# Remodelling an antibody Fv against a bacterial universal stress protein

## The starting design and how it sits

The target was a universal stress protein from *Pseudomonas aeruginosa*, possibly one domain of it. The binder was an antibody Fv, with a heavy chain (HC) and a light chain (LC). Everything reported here, structures and outcomes alike, was computed; nothing was measured at the bench. Residues are numbered sequentially along each chain shown, not by an antibody scheme.

Target sequence: MIRHLLVAHDLTPEADVALARAAQLARQHDARVSLLHVYDPGLSASAVKTVSAMLQLKRKEAGLDEDSAIHLFVARREIWRGFAQ

Starting design, HC and LC: VH: DVQLQESGPSLVKPSQTLSLTCSVTGDSFSSKYWSWIRKFPGNRLEYMGFVDPKGSSFYNPSLKSRISITRDTSKNQYYLDLNSVTTEDTATYYCANEDFDYWGQGTLVTVSA VL: DIVLTQSPATLSVTPGNSVSLSCRASQSVGYSFHWYQQKSHESPRLLIKYGIMPNSGIPSRFSGSGSGTDFTLSINSVETEDFGMYFCQQDYTNNPTFGGGTKLEIK

The starting design sat on a target loop around Leu43 and Ser44 and on the helical stretch that follows, from Ala45 to Met54. In CDR-H3, HC Glu98 and HC Asp99 both formed salt bridges with target Lys49. The light chain covered the rest. LC Tyr31 (CDR-L1) lay against target Leu11 and Met54, LC Tyr50 (CDR-L2) against Thr50, Ala53 and Met54, and LC Ile52 against Met54. In CDR-L3, the backbones of LC Asp91 and LC Tyr92 hydrogen-bonded to Ser44. The Asp91 side chain also met Ser46, Tyr92 covered Leu43, and LC Asn94 touched Ser44.

## The acidic heavy-chain loop and CDR-L3

Consequence of HC D99S + LC Y50L + LC D91F: binding predicted to be much weaker, so the starting design was kept. Before the changes, Asp99 paired with target Lys49, Tyr50 covered Thr50, Ala53 and Met54, and Asp91 met Ser44 and Ser46. The model found no dependable placement for the variant, so its new contacts cannot be read. Losing a negative charge opposite Lys49 may have contributed, but the three changes were not separated.

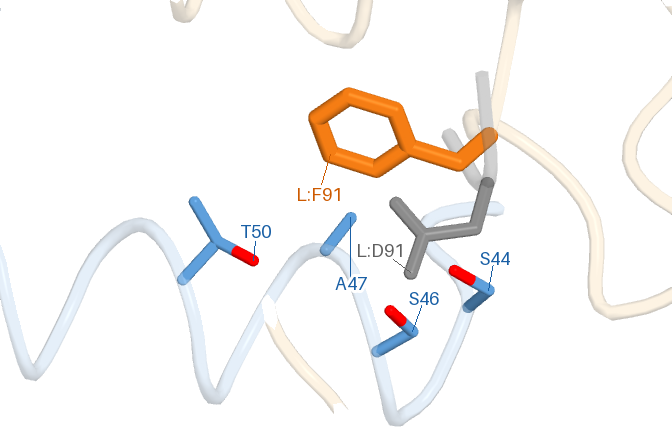
Close-up of LC D91F, with target residues Ser44, Ser46, Ala47 and Thr50 drawn; the old side chain is gray, the new one orange and the target blue. Dashes in these pictures mark polar contacts in a single prediction; the text counts only contacts that most of the models share.

The binder was next changed by LC Y92L, in CDR-L3. What followed for binding was a predicted enhancement, and Leu92 was carried forward. The new side chain still covered target Leu43, and the backbone hydrogen bonds to Ser44 remained. Elsewhere, HC Tyr33 (CDR-H1) now rested on Ala45. Leucine is a natural greasy partner for Leu43, but tyrosine had covered the same residue, so the contacts do not really explain the gain.

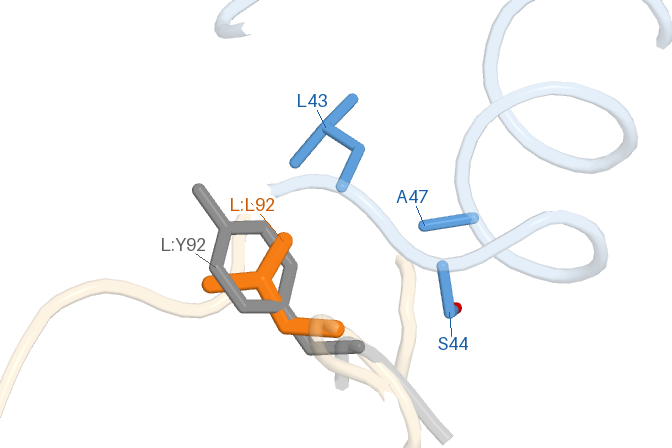
Close-up of LC Y92L, with target residues Leu43, Ser44 and Ala47 drawn.

The LC D91T variant's predicted affinity for the target was maintained, and Asp91 stayed in the best design so far. By this stage the Asp91 side chain hydrogen-bonded to target Ser46 while its backbone bonded to Ser44. Threonine kept both contacts. The likely reason for the tie is that threonine is also polar and can hydrogen-bond, so a negative charge did not appear essential here.

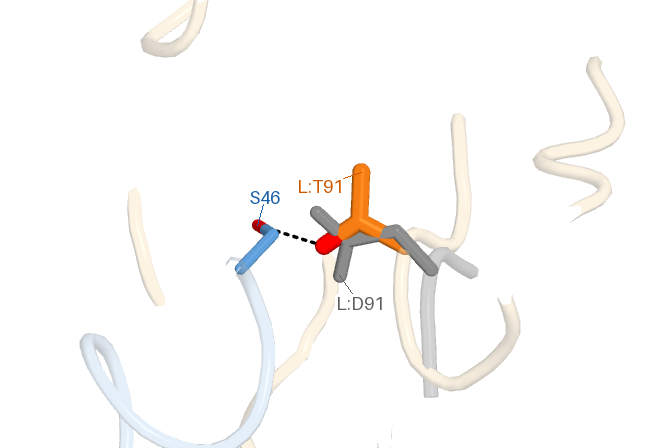
Close-up of LC D91T, with target residue Ser46 drawn.

Consequence of HC Y33M + LC Y31L + LC L92N: much weaker binding, by prediction, and none of the three was kept. In the best design so far, HC Tyr33 rested on target Ala45, LC Tyr31 on Leu11 and Met54, and LC Leu92 on Leu43. No trustworthy pose emerged for the variant. Polar asparagine is probably a poorer match for Leu43 than leucine, and Tyr31 lost its aromatic ring, but the trial cannot say which change did the harm.

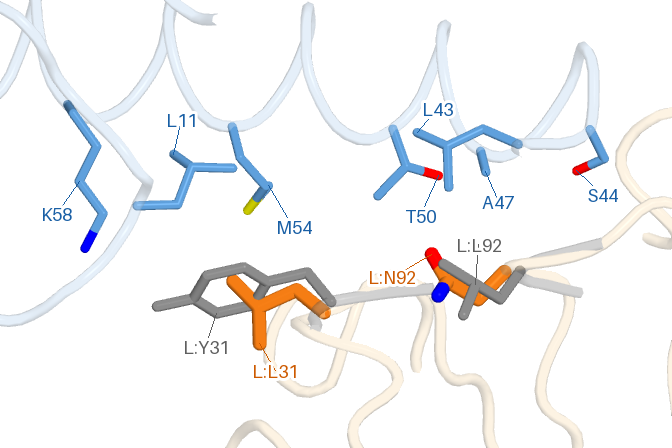
Close-up of LC Y31L + LC L92N, laid onto the earlier design's pose, with target residues including Leu11, Leu43, Ser44 and Met54 drawn.

## CDR-H1 and CDR-L2

The binder was changed by HC Y33V alone. What followed for binding was no net effect, as modelled, and Tyr33 was retained. Tyrosine had rested on target Ala45; the smaller valine made no steady contact with the target. The Ala45 contact therefore seems to have contributed little.

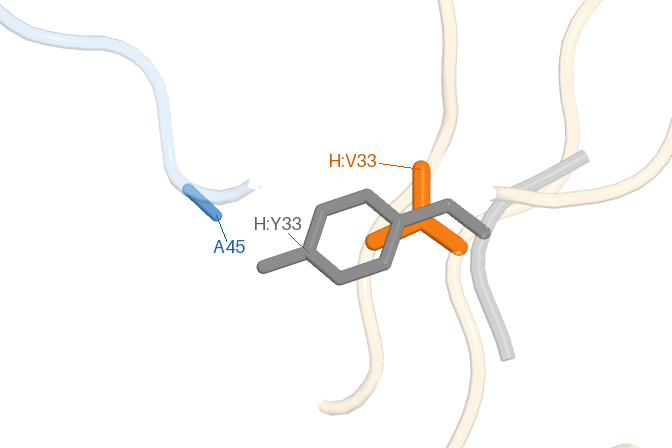
Close-up of HC Y33V, with target residue Ala45 drawn.

The LC I52L variant's affinity was predicted to hold steady, and Ile52 stayed. This CDR-L2 residue lay against target Met54, and leucine kept only a marginal contact there. The two side chains are similar in size and equally greasy, which probably explains why the exchange mattered so little.

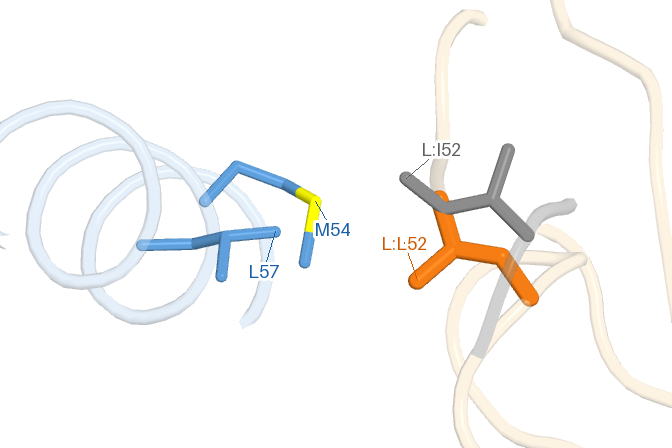
Close-up of LC I52L, with target residues Met54 and Leu57 drawn.

Consequence of HC S30K + HC S31N + LC G51A: preserved binding, according to the prediction, with the best design so far unchanged. The two serines sat in CDR-H1 and the glycine in CDR-L2. None of the three made a steady contact with the target, before or after. With nothing gained or lost at the interface, a neutral result is unsurprising.

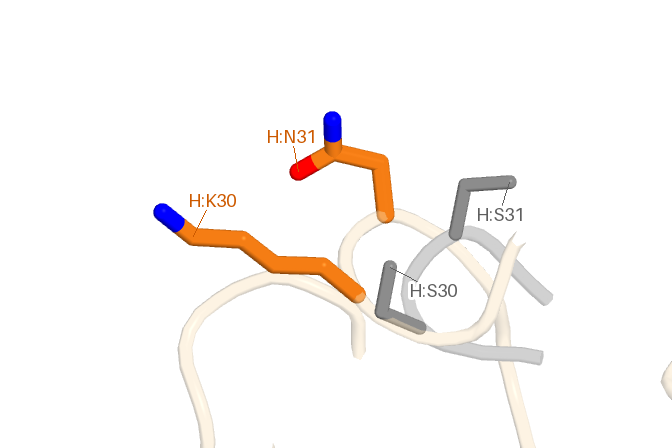
Close-up of HC S30K + HC S31N, with no target residue close enough to be drawn.

## CDR-L1 and the flanks of CDR-L3

The binder was changed by LC Y31K, in CDR-L1. What followed for binding was a severe predicted impairment, and Tyr31 was kept. Tyrosine had lain against target Leu11 and Met54; lysine still reached Met54 but not Leu11. A charged, flexible chain is probably a poor substitute for an aromatic ring beside such greasy residues.

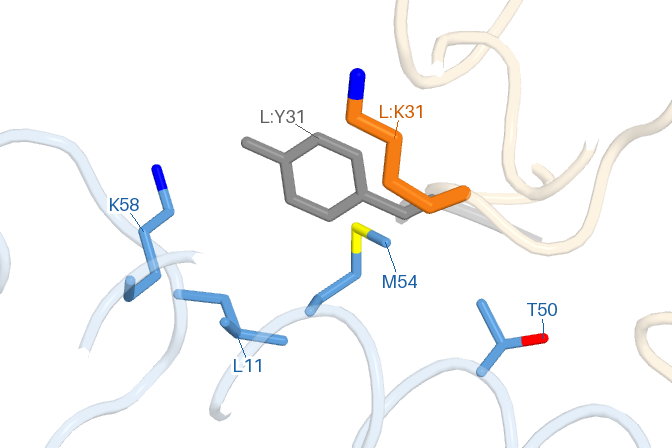
Close-up of LC Y31K, with target residues Leu11, Thr50, Met54 and Lys58 drawn.

The LC N94D variant's affinity for the target was, by prediction, maintained, and Asn94 stayed. This CDR-L3 residue touched target Ser44, and aspartate did the same. The two side chains have nearly the same size and shape, and the added charge appeared to make little difference.

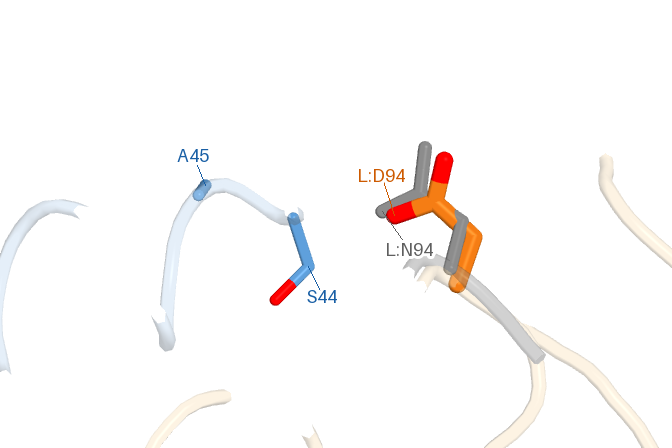
Close-up of LC N94D, with target residues Ser44 and Ala45 drawn.

Consequence of LC D91V: weakened binding, as computed, so Asp91 remained. Valine lost the side-chain hydrogen bond to target Ser46, and its backbone bonded to Ser46 instead of Ser44. The surroundings shifted too. LC Tyr50 lost Met54, and LC Leu92 lost Leu43 and part of its backbone bonding to Ser44, while LC Ser32 gained contact with Thr50 and HC Glu98 packed against Lys49. Valine has no polar group to offer Ser46, which threonine at this position did, and that is the likeliest reason for the drop.

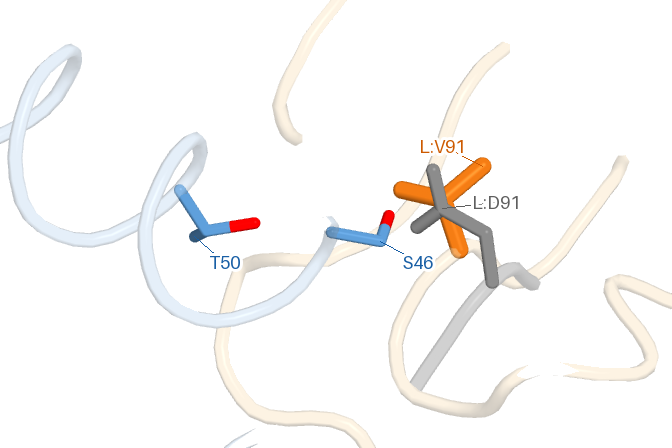
Close-up of LC D91V, with the old binder laid onto the new pose and target residues Ser46 and Thr50 drawn.

The binder was changed by LC S32L, in CDR-L1. What followed for binding was a large impairment, again a prediction, and Ser32 was kept. Serine had only marginal contact with target Ala47 and Thr50, and the leucine variant gave no reliable pose. Leucine is much bulkier, so crowding at this close-set spot is a reasonable inference.

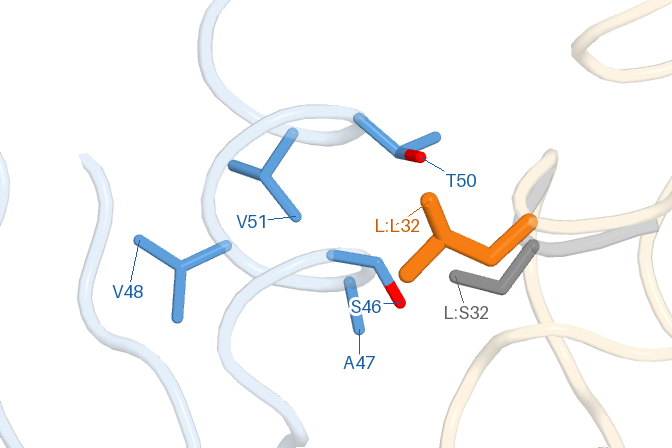
Close-up of LC S32L, laid onto the earlier design's pose, with target residues including Ser46, Ala47 and Thr50 drawn.

The LC P96I variant's predicted affinity for the target increased, and Ile96 joined Leu92 in the best design so far. Neither proline nor isoleucine at this CDR-L3 position made a steady contact with the target, and LC Asn94 even lost its touch on Ser44. The contacts do not explain the improvement. An indirect effect on the loop is possible, since proline is unusually rigid.

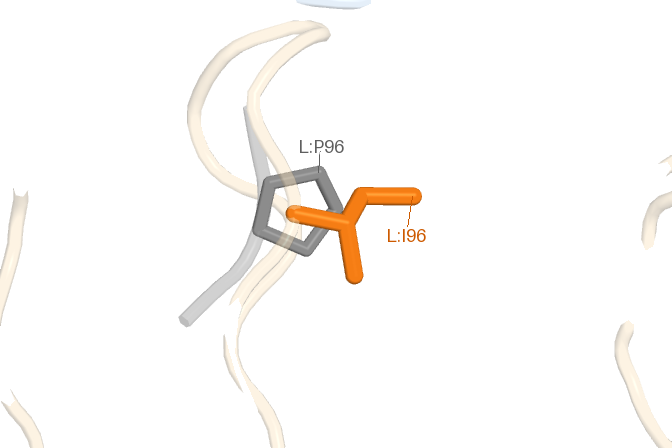
Close-up of LC P96I, with no target residue close enough to be drawn.

## The light-chain loops around residues 50 and 92

Consequence of HC S28D + LC G30L + LC N55D: weaker binding, by prediction, and all three were dropped. None of the original residues, in CDR-H1, CDR-L1 and CDR-L2 respectively, had a steady contact with the target. Afterwards only Leu30 came near it, just grazing target Asp10. A greasy side chain gains little beside a charged one, but the contacts do not account for the loss or show which change caused it.

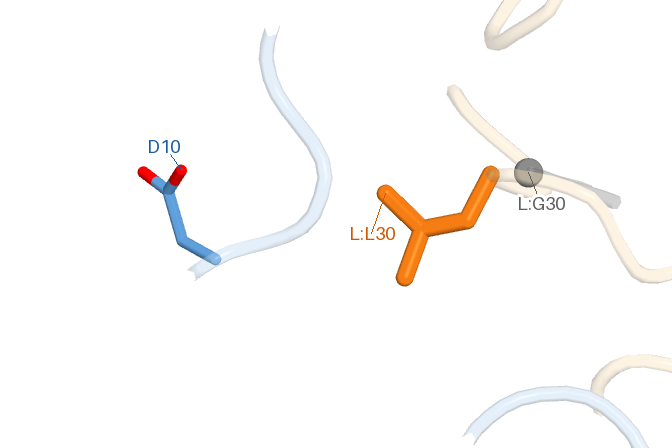
Close-up of LC G30L, with target residue Asp10 drawn.

The binder was changed by LC Y50R + LC G51A + LC L92R. What followed for binding was a predicted enhancement, and all three changes were carried forward. Arg50 kept its packing on target Thr50 and Ala53 and added a hydrogen bond to Thr50, though it gave up Met54. Arg92 still covered Leu43, kept its backbone bonds to Ser44 and formed a salt bridge with Asp40. LC Met53 now packed on Ala53 and Leu57. Ala51 touched nothing. The new charge pairing with Asp40 plausibly helped, but the gain belongs to the trio.

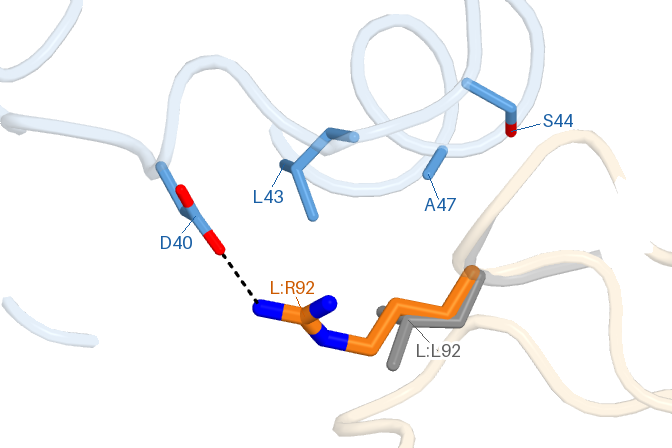
Close-up of LC L92R, with target residues Asp40, Leu43, Ser44 and Ala47 drawn.

The LC R50T variant's affinity for the target decreased, as modelled, and Arg50 stayed. Threonine lost the hydrogen bond to target Thr50 and the packing on Thr50 and Ala53, touching Met54 instead. LC Tyr31 regained Leu11, which evidently did not compensate. Threonine is shorter and uncharged, so it probably could not replace arginine's reach.

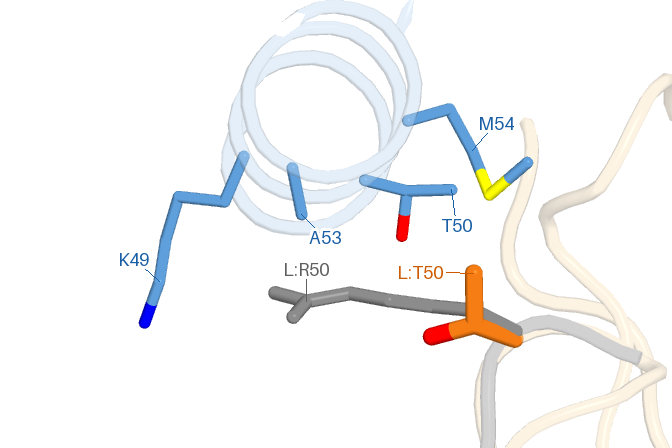
Close-up of LC R50T, with target residues Lys49, Thr50, Ala53 and Met54 drawn.

Consequence of LC R50I + LC D91I + LC T93I: much weaker binding, as predicted, and none was adopted. Ile50 packed on target Thr50 and Met54 but lost the hydrogen bond to Thr50. Ile91 kept its backbone bond to Ser44 but packed on Ser46 rather than hydrogen-bonding to it. Residue 93 stayed at the margin of Gly42 and Ser44. LC Met53 lost Ala53, while LC Ser32 gained Ala47. Replacing polar side chains with greasy ones probably cost the two hydrogen bonds, though the shares of blame are unknown.

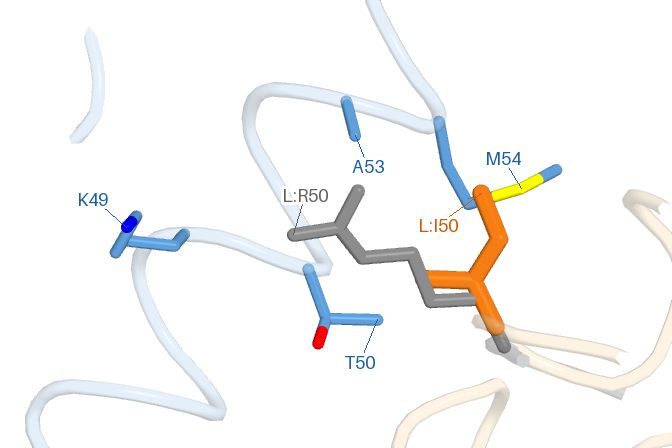
Close-up of LC R50I, with target residues Lys49, Thr50, Ala53 and Met54 drawn.

## The best design overall

The overall best was the variant carrying LC Y50R + LC G51A + LC Y92R + LC P96I relative to the start, with the heavy chain unchanged. It was predicted to bind far better than the starting design, with a confidently modelled interface.

Final design, HC and LC: VH: DVQLQESGPSLVKPSQTLSLTCSVTGDSFSSKYWSWIRKFPGNRLEYMGFVDPKGSSFYNPSLKSRISITRDTSKNQYYLDLNSVTTEDTATYYCANEDFDYWGQGTLVTVSA VL: DIVLTQSPATLSVTPGNSVSLSCRASQSVGYSFHWYQQKSHESPRLLIKRAIMPNSGIPSRFSGSGSGTDFTLSINSVETEDFGMYFCQQDRTNNITFGGGTKLEIK

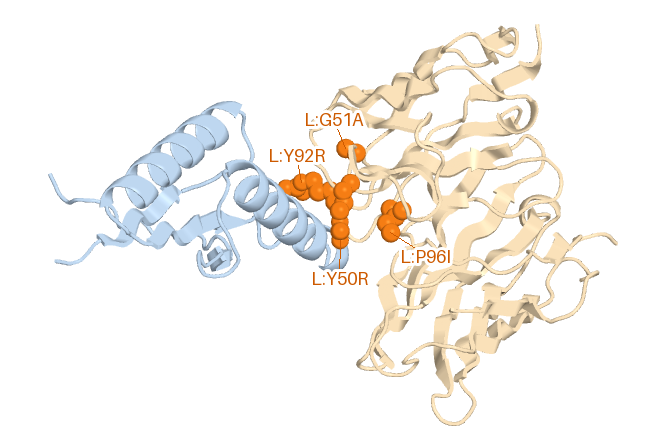
The whole final complex, with the target pale blue, the binder pale orange and the side chains that differ from the start shown as orange spheres.

## What this target wants from a binder

The predictions favor a light chain that grips the loop from Asp40 to Ser46 and the helix up to Leu57, with acidic heavy-chain residues at Lys49. HC Glu98 and Asp99 supply that charge; Asp99 was replaced only within a failed trio, so its own worth is untested.

At LC 31 they favor tyrosine: lysine alone was very costly, and leucine failed in company. At LC 50 they favor arginine, since threonine alone was worse, though the original tyrosine also served. LC 92 should cover Leu43. Leucine did so better than tyrosine, and arginine adds a partner for Asp40, although its gain came in a group.

LC 91 calls for a small polar side chain that can hydrogen-bond to Ser46. Aspartate and threonine were equivalent, valine was worse, and isoleucine and phenylalanine appeared only in failed groups. LC 32 should stay small, and LC 52 greasy, as either isoleucine or leucine. HC 33 and LC 94 look tolerant of the single changes tried, and isoleucine at LC 96 is favored for reasons the contacts do not show.

What the predictions advise against is bulk at LC 32, lysine at LC 31, and greasy replacements where LC 50 and LC 91 make their hydrogen bonds.